The target was a DUF2147 domain-containing protein from Flavobacteriaceae: MKQLLLTFLCLITLISCAQNNDEIVGTWTVKNQYYEAEYEVVEYKGKFFGKIHYYNDGKNEYKGNNEKKDYFLTDVEKKGKKYINGKMYLPGGSYYEVIFTLKNKDKLEALMTVEGQPYKETWKRKKKK

The starting binder was a nanobody, numbered here sequentially along its chain: QVQLVQSGGGLVQAGGSLRLSCAASVRISDFSYMGWYRQAPGKQRELVADITSYGKTNYADSGKGRFTISRDNAKNTVYLQMNRLKPEDTAVYYCHARLWGAAGIEAWGQGTQVTVSS

The site combined target strands, carrying Y55, L90, S94, Y96, V114 and Y119, with loops bearing Y34, D57, K59, N60, P91, G92 and E115. The nanobody's CDR1 and CDR2 loops supplied mostly polar contacts, while CDR3 covered aromatic and aliphatic side chains. All structures and outcomes here were computed, and none came from an assay. Each mutant was built on the incumbent, the best design up to that point, and compared with it.

The first swap was S to T at position 53 in CDR2, where serine grazed target N60. The mutant's predicted binding outperformed the starting design's, making it the incumbent. Threonine hydrogen-bonded to target N60 through its backbone and rested against P91, so its extra methyl group may have improved the fit.

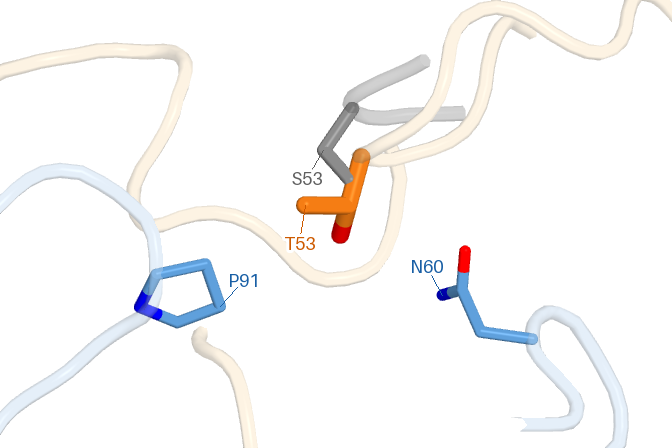
S to T at position 53 beside target N60 and P91, with the old side chain gray, the new one orange and target residues blue. Dashes in these pictures mark polar contacts in a single prediction; the text goes by what most predictions agree on, which may be fewer bonds.

Next came T to L at position 52 and W to L at position 100. The threonine had touched target K59, and the tryptophan had spanned Y55, N60, L90 and P91. This mutant was expected to bind far less tightly than the incumbent. It could not be placed reliably on the target, leaving no contacts to show which swap was responsible.

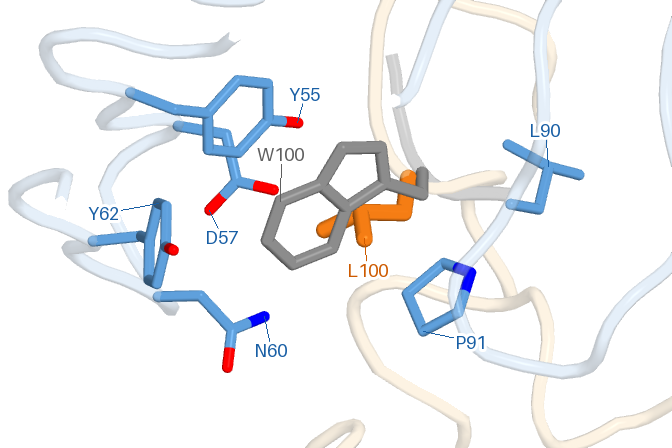
W to L at position 100, with target Y55, N60, L90 and P91.

In CDR1, R to A at position 27 accompanied D to S at position 30. Both old residues had hydrogen-bonded to the backbone of target G92, and the aspartate also to G93 and S94. Affinity was estimated to be lower than the incumbent's. Alanine made no lasting contact and serine kept only the bond to target S94, suggesting that the shorter pair held this turn less well.

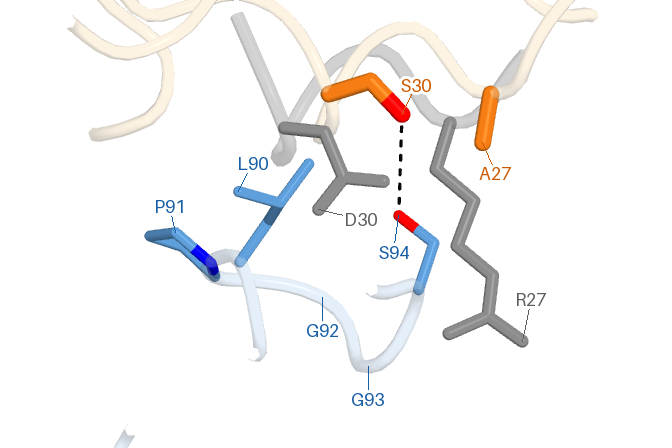
R to A at position 27 and D to S at position 30, near target G92, G93 and S94.

L to Y at position 99 replaced a CDR3 leucine that only brushed target L90, Y96 and V114. In predicted binding, the mutant surpassed the incumbent and took its place. Tyrosine lay against target V114 and E115, its longer ring probably reaching surface that leucine could not. Binder D30 now sat near the like-charged target E115.

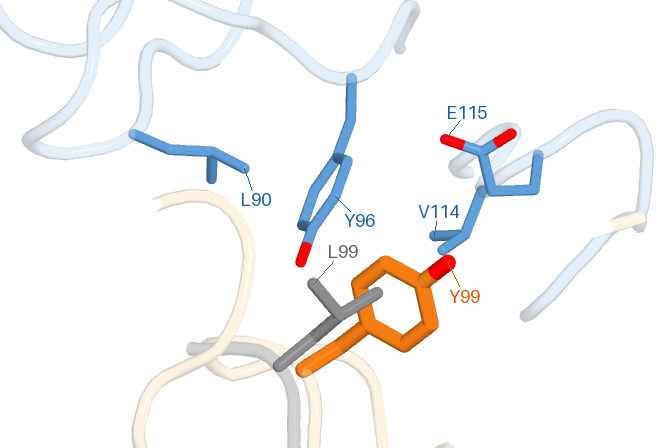
L to Y at position 99, with target Y96, V114 and E115.

Another mutant paired D to W at position 30 with A to R at position 103. The aspartate had touched target L90 and hydrogen-bonded to S94, while the alanine skimmed Y34, Y35 and E121. The prediction was for weaker binding than the incumbent's. Tryptophan spread over target L90, S94, Y95 and Y96 without that hydrogen bond, and arginine formed no salt bridge to E121. Added bulk apparently did not repay the lost polar contact.

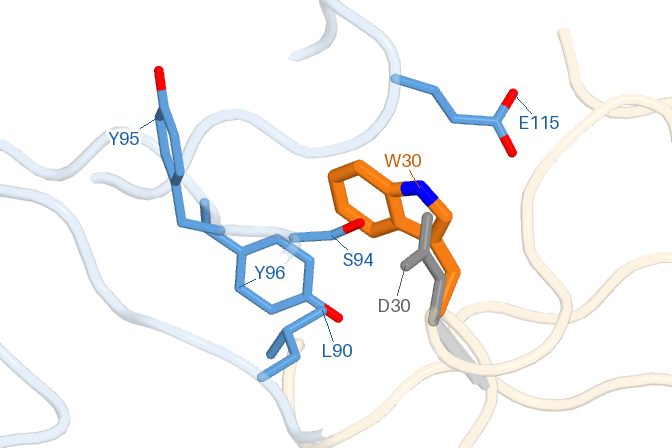
D to W at position 30, with target L90, S94, Y95 and Y96.

Y to L at position 99 was then combined with I to T at position 105. The tyrosine had covered target V114 and E115, and the isoleucine V114 and Y119. Estimated affinity fell far below the incumbent's. Leucine again made only glancing contact, and threonine kept target V114 but lost Y119. Undoing the earlier tyrosine gain probably contributed.

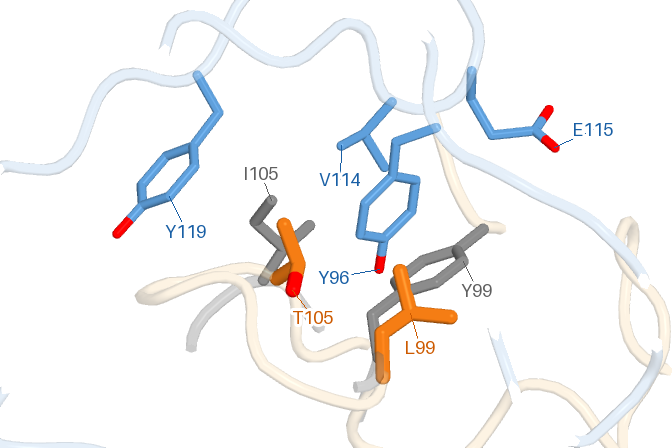
Y to L at position 99 and I to T at position 105, near target V114, E115 and Y119.

T to L at position 53 changed a threonine that by now had no consistent target contact. Modelled binding underperformed the incumbent's. Leucine reached target P91, but binder Y54 lost that proline and binder Y99 lost target V114. The larger side chain may have nudged its neighbors out of place.

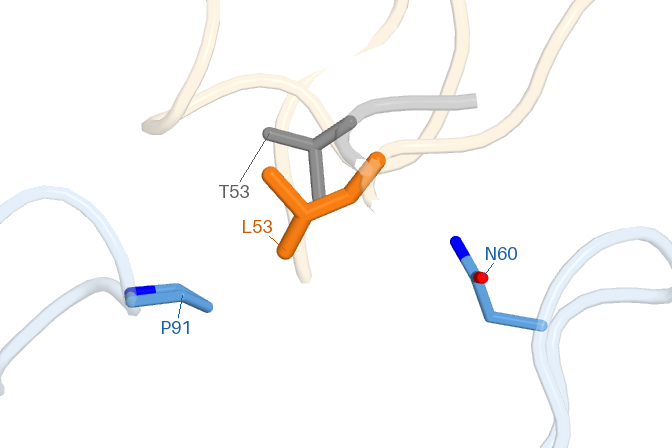
T to L at position 53, beside target N60 and P91.

D to E at position 30 came with Y to L at position 99, altering contacts with target L90 and S94 and with V114 and E115, respectively. This mutant was predicted to bind much less tightly than the incumbent. Glutamate touched target L90 and S94 but made no hydrogen bond, and leucine lost its hold on E115. The recurring setback with leucine pointed again to the tyrosine's value.

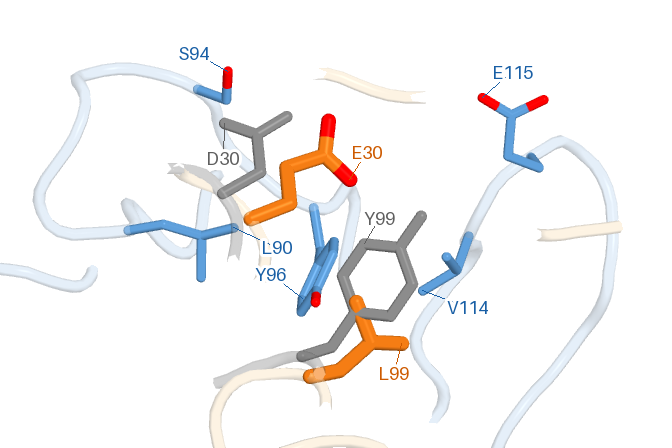
D to E at position 30 and Y to L at position 99, with target L90, S94, V114 and E115.

Within CDR3, R to H at position 98 joined G to E at position 104. The arginine had leaned on target Y34, which the glycine scarcely reached. The affinity estimate was below the incumbent's. Histidine lost contact, while glutamate met target Y34 and Y119. Either the missing arginine or reduced loop flexibility without glycine could have been responsible.

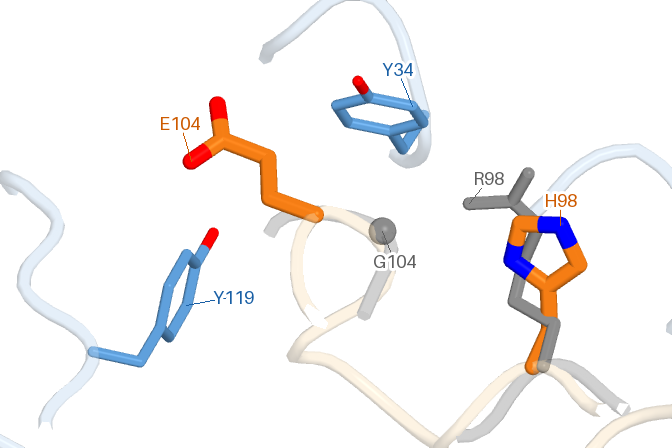
R to H at position 98 and G to E at position 104, near target Y34 and Y119.

S to F at position 32 was tried with W to S at position 100. The serine had hydrogen-bonded to target D57 and N60, next to the tryptophan's patch of Y55, L90 and P91. Predicted binding fell far short of the incumbent's. Phenylalanine touched target Y55 and P91 but made none of those bonds, and the new serine engaged only Y96. Two neighboring anchors had probably been disrupted together.

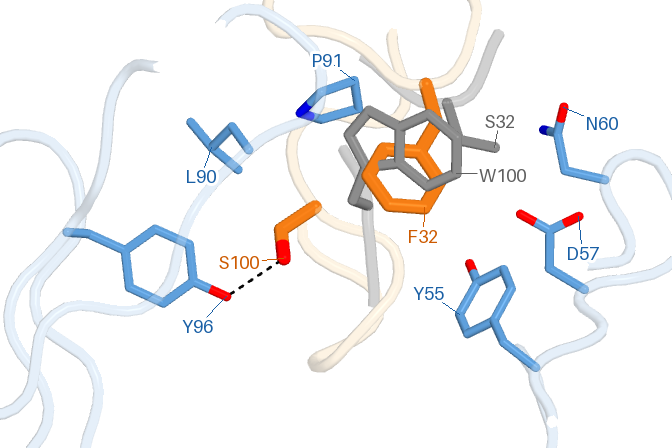
S to F at position 32 and W to S at position 100, with target Y55, D57, N60, P91 and Y96.

W to P at position 100 altered that tryptophan alone, with its contacts to target Y55, N60, L90 and P91 and its backbone bond to Y96. By prediction, the mutant might well bind as tightly as the incumbent, which stayed. Proline still met target Y55, L90 and P91. A large aromatic thus seemed dispensable, perhaps because proline's rigid ring held the loop against the same patch.

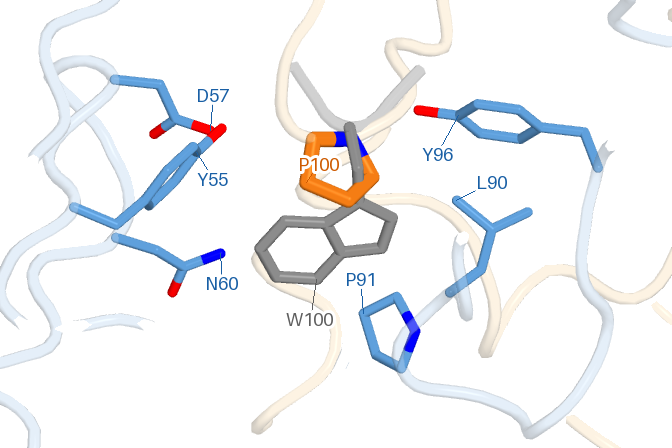
W to P at position 100, with target Y55, L90, P91 and Y96.

V to I at position 26 accompanied I to F at position 105. The valine had brushed target E115, and the isoleucine had rested on V114 and Y119. Affinity was estimated to be close to the incumbent's, and neither swap was kept. Position 26 stayed peripheral, while phenylalanine added target Q117 with no evident benefit.

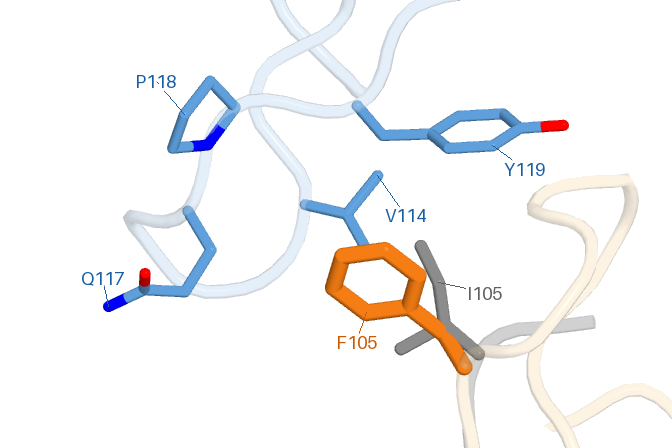
I to F at position 105, with target V114, Q117 and Y119.

N to Y at position 58, where asparagine grazed target K59, was combined with I to A at position 105, the residue against V114 and Y119. Computed binding outperformed the incumbent's, and both swaps were carried forward. Tyrosine remained marginal, alanine kept both contacts, and binder R27 and A103 gained target S94 and Y34, respectively. A smaller residue may have let CDR3 settle closer, but neither swap was tested alone.

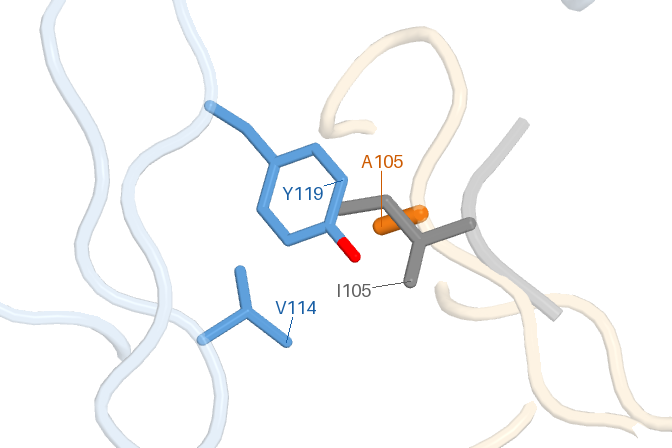
I to A at position 105, with target V114 and Y119.

R to F at position 27 came with A to V at position 103. The arginine had hydrogen-bonded to target S94, while the alanine touched Y34 and bonded to E121 through its backbone. Binding was expected to be looser than the incumbent's. Both hydrogen bonds disappeared, a plausible cause, although valine still touched target Y34 and E121.

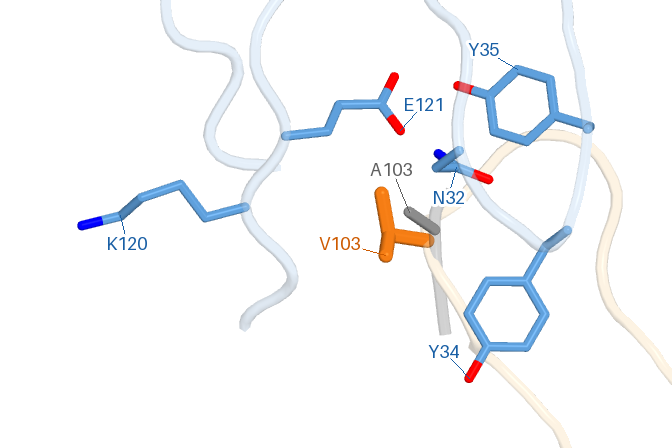
A to V at position 103, with target Y34, Y35 and E121.

G to S at position 101 was paired with G to E at position 104. The first glycine's backbone had bonded to target Y55, and the second had skimmed Y34 and Y119. Estimated affinity was lower than the incumbent's. Serine kept the bond and glutamate met both tyrosines, but binder A102 lost target Y96 and binder A103 lost its bond to E121. The new side chains may have distorted the loop.

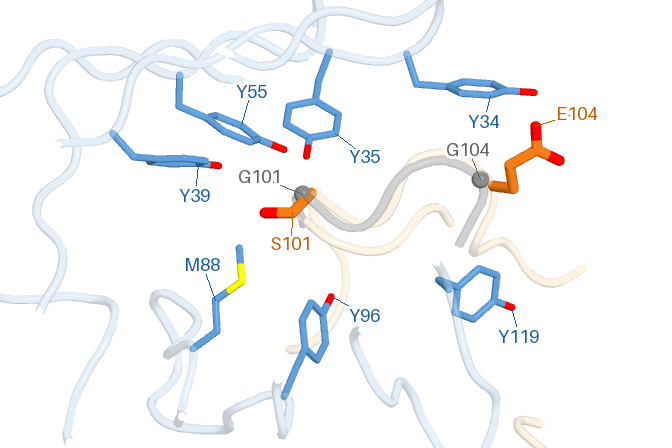
G to S at position 101 and G to E at position 104, with target Y34, Y55 and Y119.

S to T at position 32 joined G to S at position 104. The serine had bonded to target D57 and N60, and the glycine lay loosely by Y34 and Y119. Predicted binding trailed the incumbent's. Threonine preserved the bonds, and the new serine touched target Y34 while binder A103 lost it. These small shifts did not clearly explain the decline.

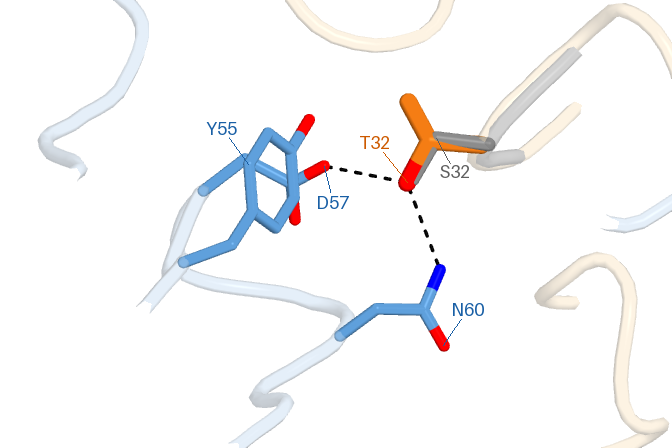
S to T at position 32, with target Y55, D57 and N60.

The best design overall carried T53, Y58, Y99 and A105, and was predicted to bind far better than the start, with a confidently modelled interface: QVQLVQSGGGLVQAGGSLRLSCAASVRISDFSYMGWYRQAPGKQRELVADITTYGKTYYADSGKGRFTISRDNAKNTVYLQMNRLKPEDTAVYYCHARYWGAAGAEAWGQGTQVTVSS

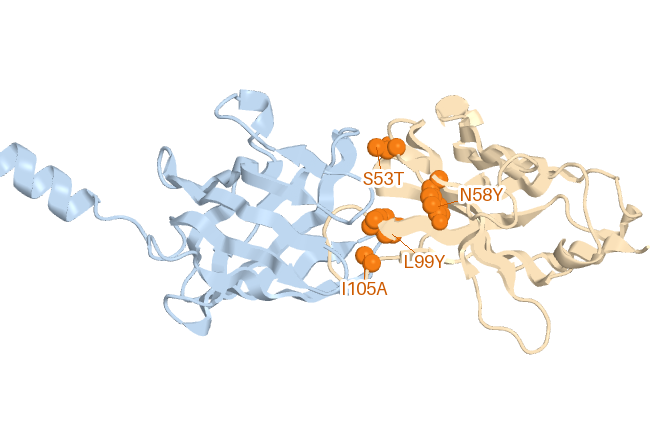
The final complex, with the target pale blue, the binder pale orange and side chains that differ from the start as orange spheres.

For this target, the predictions favored a CDR3 with tyrosine at position 99 against target V114 and E115, and tryptophan or proline at 100 over Y55, L90 and P91. Small residues suited binder positions 101 to 105, with backbone bonds to target Y55 and E121, although 105 also accommodated phenylalanine. Around this core, the favored design kept binder R27 and D30 bonded to target S94, binder S32 to target D57 and N60, and binder D50 paired with target K59, with a compact threonine at 53. The predictions argued against leucine at 53 or 99 and, on evidence from paired swaps only, against trading CDR1's hydrogen bonds for bulk or replacing the glycine at 104.